# Side-chain swaps in a minibinder against an ABC transporter subunit

The target was the ATPase subunit of an ABC-type multidrug transport system.

Target sequence: MQPDILKVDSVQLSFNDRKILQDVFLQCRRGEIVGLLGRNGSGKSSLLKIIFGSLIPSYKYVSINDEYIYSGYADGRIAYLPQHNYLPHGIKISALARTMIDKLFWEEFADQQIYQKHHHKTVGQLSGGELRMLETLMIIYNKADFILLDEPFTHISPVQTEYFKPVIKACAKRKGIIITDHQYYNVLDVSDKLIVLENGCTKPINHVDELITYHYISGIK

Starting binder sequence: MIEELKELIAILQKRIKRLEDKVKKNKNSNDDTYDVLIIALTIVRMLRKELKEEIEEEEEEEEEEE

Co-folded model of the target and the binder:
Amino acid sequence: MQPDILKVDSVQLSFNDRKILQDVFLQCRRGEIVGLLGRNGSGKSSLLKIIFGSLIPSYKYVSINDEYIYSGYADGRIAYLPQHNYLPHGIKISALARTMIDKLFWEEFADQQIYQKHHHKTVGQLSGGELRMLETLMIIYNKADFILLDEPFTHISPVQTEYFKPVIKACAKRKGIIITDHQYYNVLDVSDKLIVLENGCTKPINHVDELITYHYISGIK
Amino acid sequence: MIEELKELIAILQKRIKRLEDKVKKNKNSNDDTYDVLIIALTIVRMLRKELKEEIEEEEEEEEEEE
């Protein structure tokens, strides 16, 4: 069977008469990690929110297997890791996990140190670093078919970043993942294919050298 | 189990109300509070589905009694 494919097409978004997204085309298959690159303010987070359905653009086409998806959160097919803390503080961690975690990944999730140590506590009893770790895992191992990761590496240590890379890669064997981060080398390291968002438009990247052409990185000292 | 799920839903409903009030006060298009509200609504939907399944399982067990 062919794996499910998420298609994003013709996204148009403006803020205060400024066009942020004008011509967006992107595809993500199950089993694939798509790295979304771009400078600050290029619209990376806005594009993920549009796919998830929490930001309403002027126009969009989002589908899974050519079936239109008005909002990915409504059908549970798409999960989004926001840059801000999102878990409710008064709820026991084991209860959230039972609800949010994909049964196919339960043993892998339950073996994580953060869960083993804290499953009996409420979310509010975690430190800020522990909370962010848990929130990231709750999206990576989520029941959704497609996972959108918005800056998963930005607020964690290099050790934690190296911890998450194999977890993300293992999950991608069964899910489609779109990932963006300011730390472009970490995106390059995990991604199967790359897309640059520049001037409101997406372009696939076949070689890292093309990032110089889009002024994303400097090839000249 | 059923009572625990009902308590969790009640906790989330209070959080959703607070988030809705914040969204109404902040008419700013860059307010990330809306993302958090949407995720909370999704968790409640998942919990309500689980609660329905647990109630149905208990009813089936009671029907199997002699």
């Amino acid at each position: 069977m062919q794996p499910d494919i998420l298609k994003v097409d013709s996204v148009q978004l403006s803020f205060n008469d400024r066009k942020i997204l004008q011509d967006v085309f992107l595809q993500c298959r199950r089993g694939e990690i798509v790295g979304l690159l771009g400078r600050n303010g290029s619209g990376k987070s806005s594009l993920l929110k549009i796919i998830f359905g929490s930001l309403i653009p002027s126009y969009k086409y989002v589908s899974i297997n050519d079936e239109y998806i008005y909002s990915g959160y409504a059908d549970g097919r798409i999960a989004y890791l926001p840059q801000h803390n999102y878990l409710p503080h008064g709820i026991k961690i084991s209860a959230l996990a039972r609800t949010m975690i994909d049964k196919l990944f339960w043993e892998e999730f339950a073996d994580q140190q953060i869960y083993q140590k804290h499953h009996h506590k409420t979310v509010g009893q975690l430190s800020g670093g522990e909370l962010r770790m848990l929130e990231t895992l709750m999206i990576i191992y989520n029941k959704a078919d497609f996972i959108l990761l918005d800056e998963p590496f930005t607020h964690i240590s290099p050790v934690q970043t190296e911890y998450f890379k194999p977890v993300i890669k293992a999950c991608a064997k069964r899910k489609g993942i779109i990932i963006t981060d300011h730390q472009y080398y970490n995106v390059l390291d995990v991604s199967d294919k790359l897309i640059v968002l520049e001037n409101g438009c997406t372009k696939p990247i076949n070689h890292v050298d093309e990032l110089i052409t889009y002024h994303y990185i400097s090839g000249i000292k | 189990m059923i009572e625990e799920l009902k308590e969790l839903i009640a906790i989330l409903q209070k959080r959703i109300k607070r988030l809705e009030d914040k969204v109404k006060k902040n008419k700013n298009s860059n307010d990330d509070t809306y993302d958090v509200l949407i995720i909370a609504l999704t968790i409640v939907r998942m919990l309500r589905k689980e609660l329905k399944e647990e109630i149905e399982e208990e009813e089936e067990e009671e029907e199997e009694e002699e």

All structures and binding outcomes here are computed predictions, with no affinity measurements behind them.

## The second helix and its approach

With the S29L/Y34F/I39L mutant, binding was expected to fall far below that of the starting design, the initial baseline. Binder Ser29, in a loop, had made no lasting contact. In the second helix, Tyr34 had rested against target Ser54, and Ile39 against target Phe52, Pro82 and Tyr86. The mutant could not be placed reliably on the target, so the loss could not be traced to one swap.

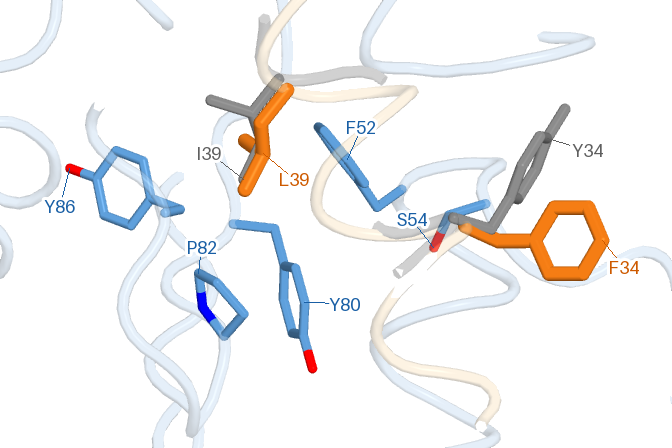
I39L and Y34F near target Phe52, Ser54, Pro82 and Tyr86, with old side chains gray, new ones orange and target residues blue. Only one of the repeated predictions is pictured each time, with dashes for its possible hydrogen bonds; the text counts only contacts that most of the models share.

I39L alone in the binder weakened predicted binding. Leucine still reached target Pro82 and Tyr86 but lost Phe52, and binder Ile43 parted from target Leu96. New contacts from binder Met1 and Met46 apparently did not compensate. The two isomers are similarly hydrophobic, which suggests that this site preferred the branching of isoleucine.

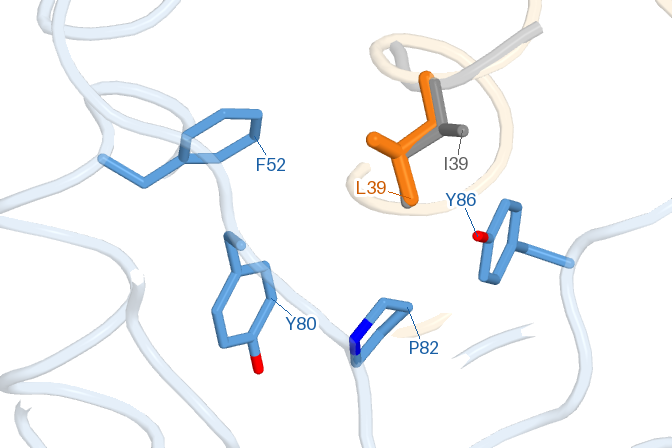
I39L beside target Phe52, Tyr80, Pro82 and Tyr86.

D31Q strengthened modelled binding and was carried into the baseline. Binder Asp31, at the start of the second helix, had no stable partner. Glutamine lay against target Lys49 and Leu55 and hydrogen-bonded to the backbone of Ser54. Its extra methylene and neutral amide plausibly supplied reach and a hydrogen-bond donor that aspartate lacked.

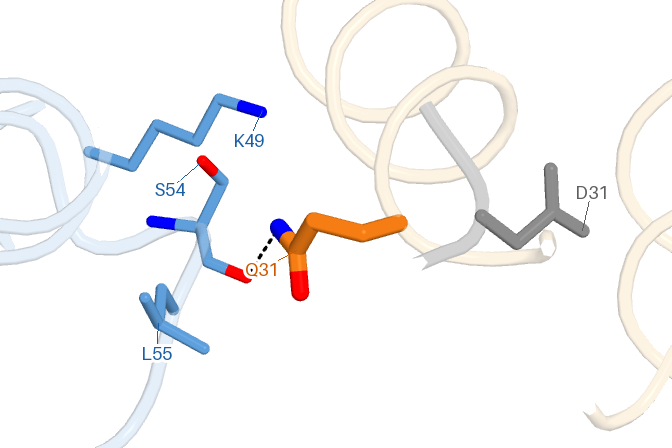
D31Q with target Lys49, Ser54 and Leu55.

As long as D35N was included, the binder was predicted to underperform the baseline by a wide margin. Binder Asp35, one turn further along, had formed a salt bridge with target Lys49. Asparagine retained the hydrogen bond to target Ser54 and the packing against Tyr80, but lost Lys49. Because the swap removes charge while nearly preserving shape, the salt bridge was the likely source of the difference.

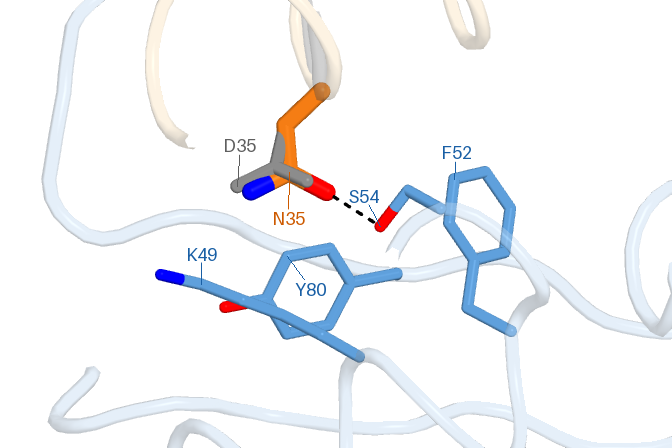
D35N among target Lys49, Phe52, Ser54 and Tyr80.

The R15W/Y34G/I38D mutant, modelled in complex with the target, appeared to be a much weaker binder. In the first helix, Trp15 stayed against target Pro88 and touched Tyr86, but lacked arginine's hydrogen bond to the Tyr86 backbone. Gly34 gave up target Ser54. Asp38 lay against target Ser54 and Tyr73, without isoleucine's contact with Phe52. A charge beside this aromatic patch and a helix-destabilizing glycine could both have contributed.

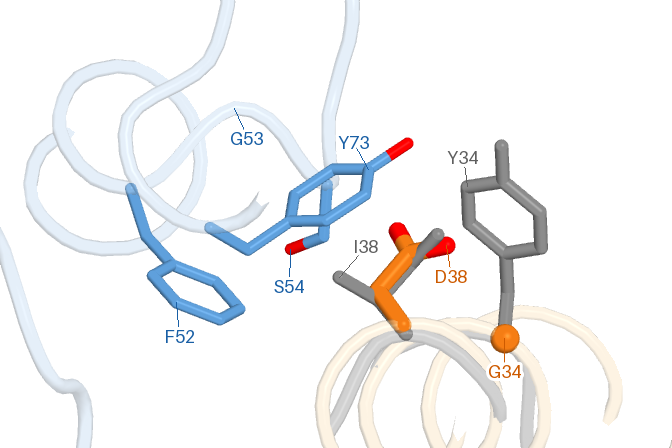
I38D and Y34G near target Phe52, Ser54 and Tyr73.

The E62K mutant was predicted to bind about as strongly as the baseline and was not retained. Near the far end of the binder's second helix, neither glutamate nor lysine engaged the target, consistent with an indifference to charge there.

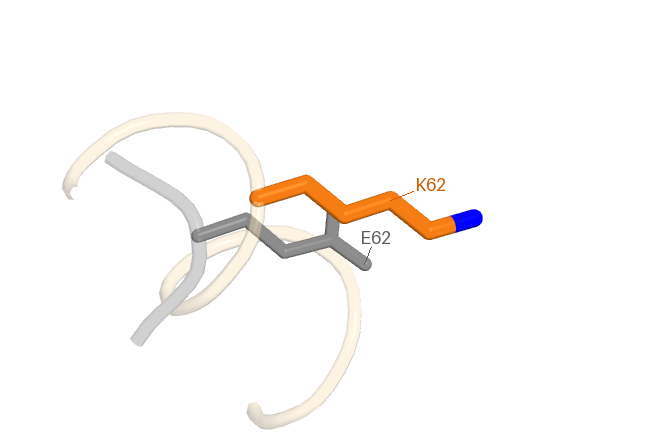
E62K, with no target residue near enough to draw.

## The surface around target Phe52 and Ser54

With I38L, binding was expected to stay level with the baseline, which remained unchanged. Binder Leu38 preserved isoleucine's contacts with target Phe52 and Tyr73 and also touched Ser54. This position seemed less particular about side-chain branching than its neighbor, position 39.

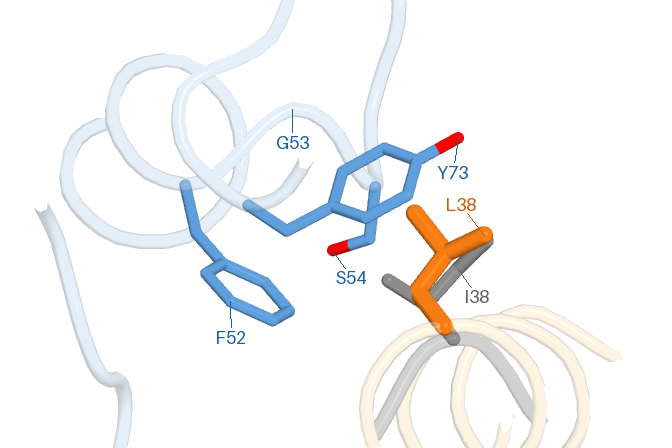
I38L against target Phe52, Ser54 and Tyr73.

I11V/Y34M/I38V/E50R in the binder left predicted binding essentially as it was and was not adopted. The valines preserved the hydrophobic contacts, Val11 with target Ile91 and Val38 with target Phe52 and Tyr73. Met34 only grazed target Ser54, Arg50 brought a like charge close to target Arg98, and binder Asp32 lost its salt bridge to target Lys49. Binder Asp35 gained a hydrogen bond to target His84, so small gains and losses may have cancelled.

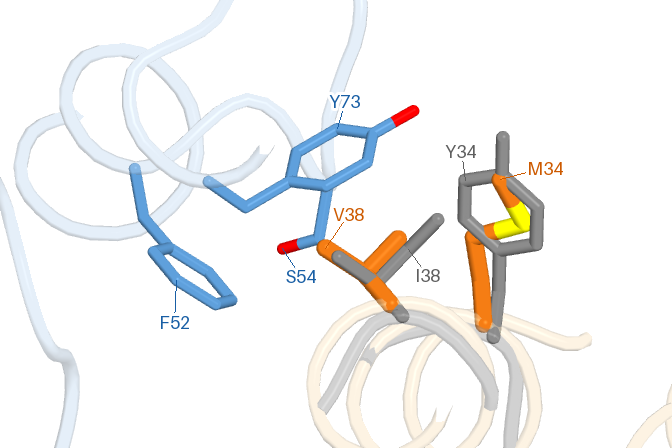
I38V and Y34M beside target Phe52, Ser54 and Tyr73.

L8F/D35W/I38Y sharply weakened predicted binding. Aromatic rings replaced binder Leu8, which had met target Ala95, Asp35, which had paired with target Lys49, and Ile38, which had covered target Phe52 and Tyr73. No dependable complex emerged. Losing the charge at position 35 might have sufficed, given D35N, although crowding was also possible.

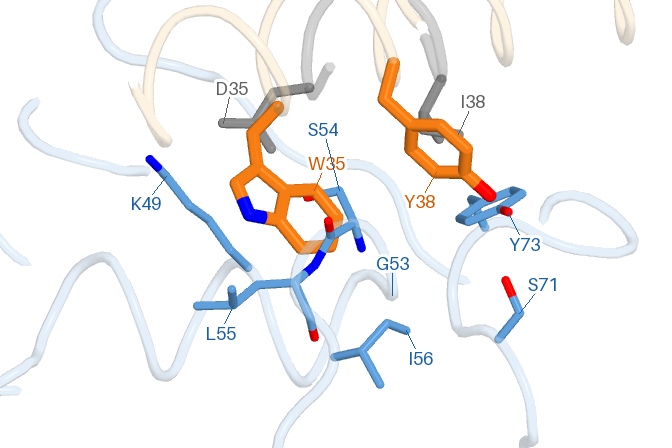
D35W and I38Y laid onto the earlier design's pose, near target Lys49, Ser54, Leu55 and Tyr73.

With Q31F included, the binder was expected to underperform the baseline. Binder Phe31 kept target Leu55 and reached Phe15, but lost Lys49 and the hydrogen bond to the Ser54 backbone. Neither aspartate nor phenylalanine made that bond, which supports the inference that glutamine's amide mattered more than hydrophobic bulk.

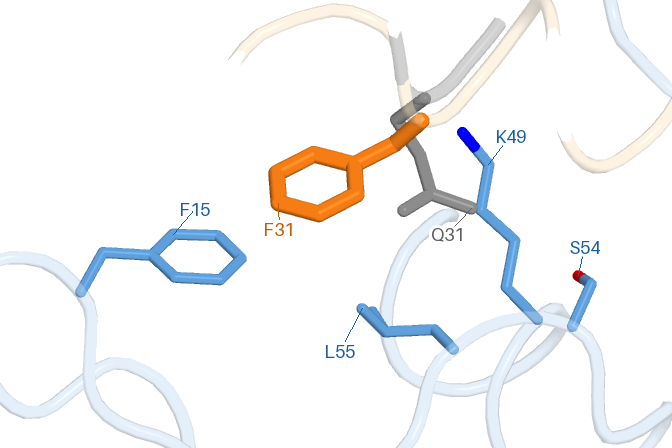
Q31F among target Phe15, Lys49, Ser54 and Leu55.

## The hydrophobic surface and the target's His84 loop

In modelling, the L8I/I38D/I43F mutant seemed a far weaker binder. Binder Leu8, Ile38 and Ile43 had contacted target Ala95, the Phe52 and Tyr73 pair, and Met100, respectively. The mutant's placement was too uncertain for its contacts to be read. Aspartate at position 38 had again accompanied a large drop, though again alongside other swaps.

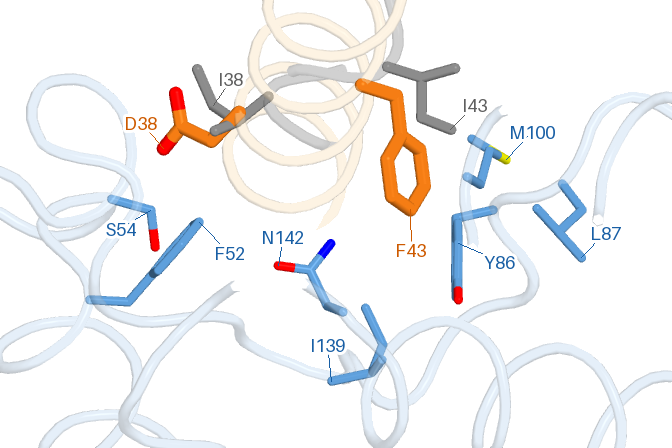
I43F and I38D near target Phe52, Ser54, Tyr86 and Met100.

The L8M/R15E/A40H mutant was predicted to bind more strongly, and all three swaps entered the baseline. Binder Met8 kept target Ala95 and extended to Ile91, as a flexible hydrophobic chain can. Glu15 gave up arginine's hold on target Tyr86 and Pro88. His40 in the second helix, where alanine had made no lasting contact, took over both the hydrogen bond to the Tyr86 backbone and the packing on Pro88. The loop thus stayed engaged from the other helix, although no swap could be credited individually.

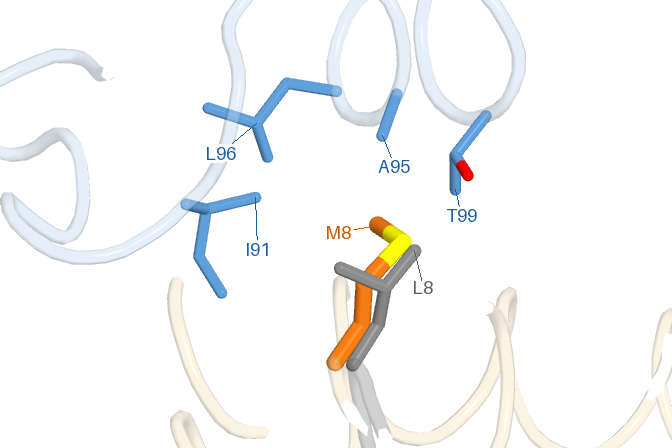
L8M beside target Ile91, Ala95, Leu96 and Thr99.

With the E4D/L12E/Y34L/I38Q mutant, binding was expected to drop steeply from the baseline. The shorter binder Asp4 lost the salt bridge to target Arg98, and Leu34 hardly reached target Ser54. Gln38 kept isoleucine's partners and added a hydrogen bond to target Tyr73. Glu12 set a carboxylate against nonpolar target Pro88 and Ile91. Stripping water from that charge may have been costly, but it was not tested alone.

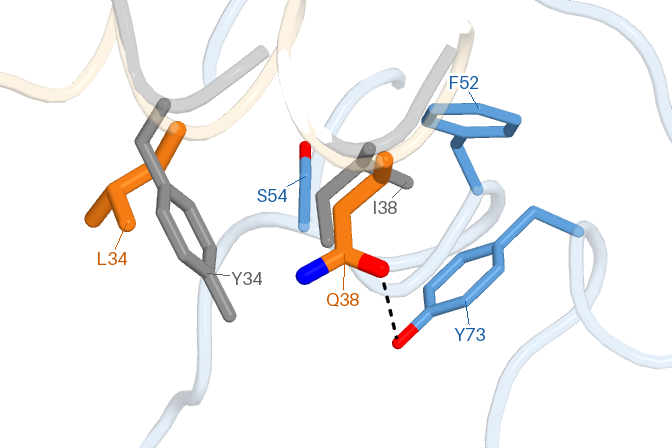
I38Q and Y34L near target Phe52, Ser54 and Tyr73.

Y34Q/T42W/I43W in the binder weakened predicted binding. Where threonine had only brushed target Tyr73, binder Trp42 spread over target Phe52, Tyr73, Ala79, Ile139 and Asn142 and hydrogen-bonded to the Ile78 backbone. Trp43 added target Tyr86 and Leu87 to Leu96 and Met100. Meanwhile, Gln34 made little contact with target Ser54, binder Asp32 lost its salt bridge, and binder Met46 left target Thr99. The broader contact did not translate into a gain, perhaps because the rings disturbed the seating of the helix.

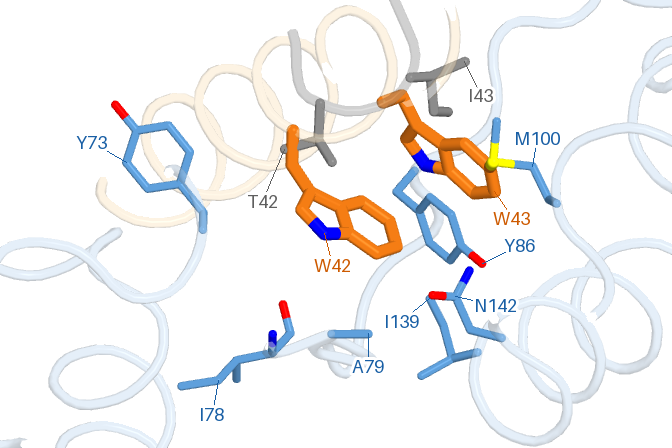
I43W and T42W among target Tyr73, Ile78, Tyr86, Met100 and Ile139.

E4P/D32S/T42L/E50D reduced modelled binding. Binder Pro4 lost the salt bridge to target Arg98, and Ser32 traded the one to target Lys49 for a hydrogen bond to His84. Leu42 settled against target Phe52 and Tyr73, and Asp50 hydrogen-bonded to target Thr99. In the first helix, Met8 let go of target Ile91 and Ala95, and Ile11 of Gly90. Proline may have distorted that helix, outweighing the new contacts.

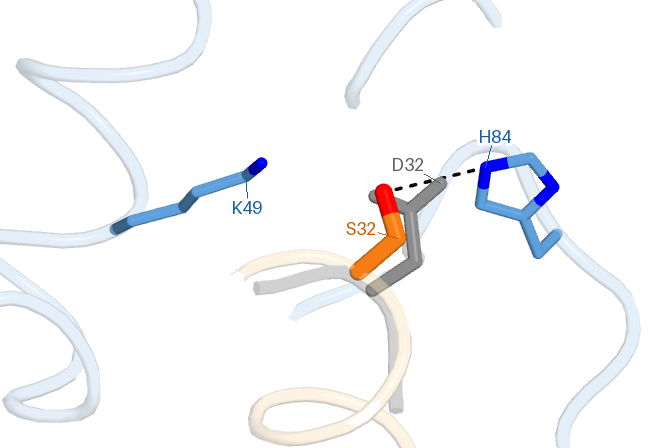
D32S with target Lys49 and His84.

As long as V36T/L41I/T42A/L47G was included, the binder was predicted to outbind the baseline, and these swaps were carried forward. Binder Thr36 exchanged valine's packing against target Tyr86 for a hydrogen bond to His84, placing a hydroxyl in a side chain of similar size. Ala42 rested on target Tyr73 and Ile41 skimmed it, while Gly47 largely withdrew from target Thr99. Binder Met1 gained target Ser94 and Arg98, Glu4 moved from Arg98 to Lys92, and Asp32 lost its salt bridge. With gains and losses so dispersed, the cause remained unresolved.

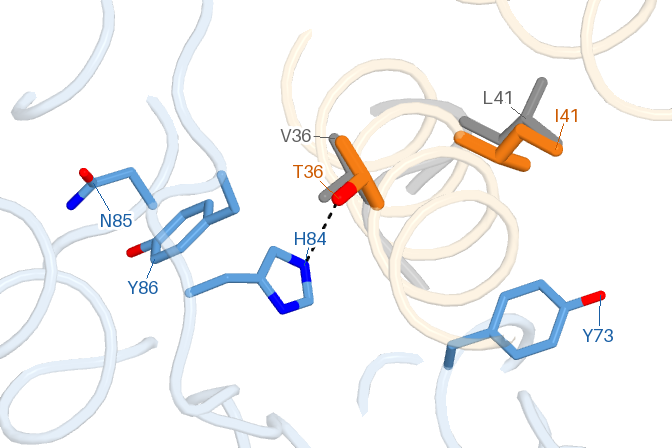
V36T and L41I near target Tyr73, His84, Asn85 and Tyr86.

The E4D/D32K/I38H mutant, modelled with the target, seemed no different as a binder and was not kept. Binder Asp4 held the salt bridge to target Lys92 but lost the hydrogen bond to Ser94. Lys32 still lay against target His84, without the earlier backbone hydrogen bond. His38 retained isoleucine's partners and hydrogen-bonded to target Tyr73. Evidently position 32 did not require an acid, and position 38 could accept a polar ring in this combination.

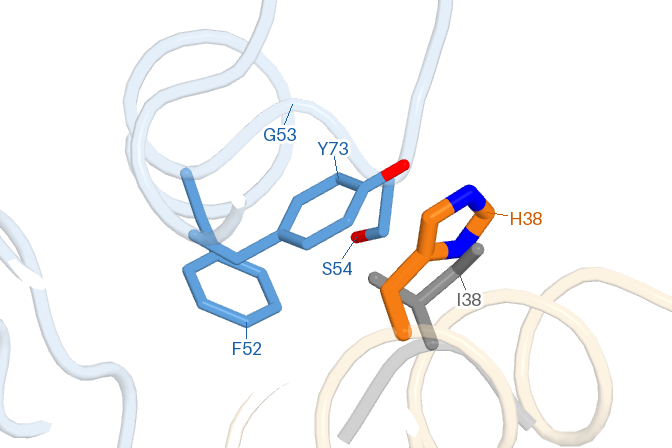
I38H against target Phe52, Ser54 and Tyr73.

The M1Q/E4F/T36W/I39S mutant was predicted to bind far less strongly. The swaps replaced the side chains with which binder Met1 met target Ser94 and Arg98, Glu4 paired with Lys92, Thr36 bonded to His84, and Ile39 covered Phe52, Pro82 and Tyr86. No trustworthy binding arrangement was found. Serine at position 39 was a plausible contributor, since even leucine had been unfavorable there.

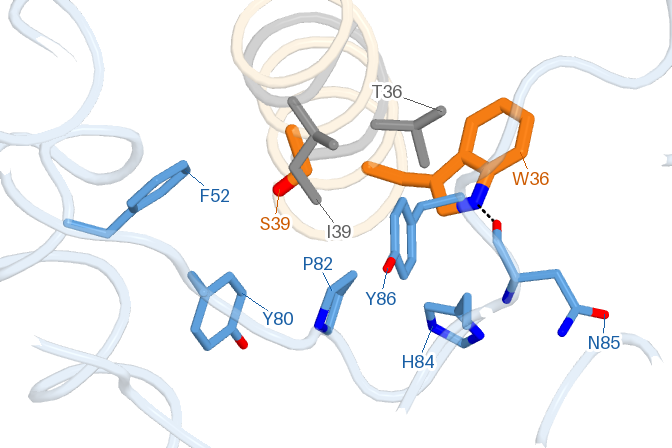
T36W and I39S near target Phe52, Pro82, His84 and Tyr86.

## The interface as a whole

The best design combined D31Q, L8M/R15E/A40H and V36T/L41I/T42A/L47G. It was predicted to bind far better than the starting design, with a confidently modelled interface.

Final binder sequence: MIEELKEMIAILQKEIKRLEDKVKKNKNSNQDTYDTLIIHIAIVRMGRKELKEEIEEEEEEEEEEE

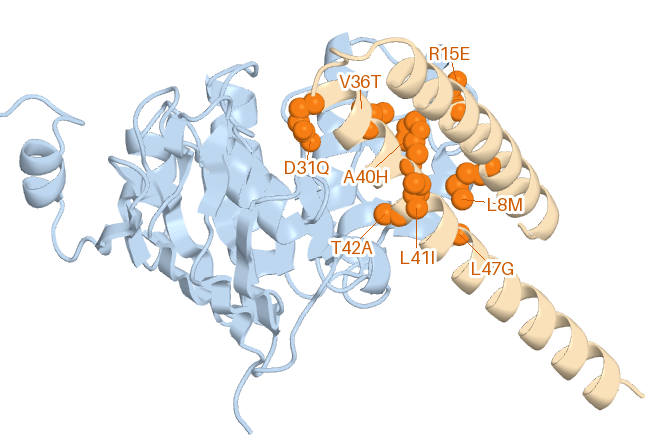
The final complex, with the target pale blue, the binder pale orange and side chains that differ from the start shown as orange spheres.

Single swaps gave the clearest guidance. The predictions favored aspartate at binder position 35 to pair with target Lys49, glutamine at 31 to reach the target's Ser54 backbone, and isoleucine at 39 to span target Phe52, Pro82 and Tyr86. Position 38, over target Phe52 and Tyr73, accepted isoleucine or leucine, and valine or histidine in combinations.

On evidence from grouped swaps and modelled contacts, the predictions also favored hydrophobic side chains at binder positions 8, 11, 12 and 43, facing target Pro88, Ile91, Ala95 and Met100. Thr36 and His40 provided hydrogen bonds to the target's His84 and Tyr86, and a small residue sufficed at 42. Binder Glu4, Glu50 and Glu54 complemented target Lys92, Lys143 and Arg98, respectively, whereas charge seemed to matter little at binder positions 32 and 62.

The predictions argued against neutralizing binder Asp35, removing the amide of Gln31 or reshaping Ile39. More tentatively, they disfavored acids at positions 12 and 38, proline in the first helix, and several large aromatic rings added to the binding face at once.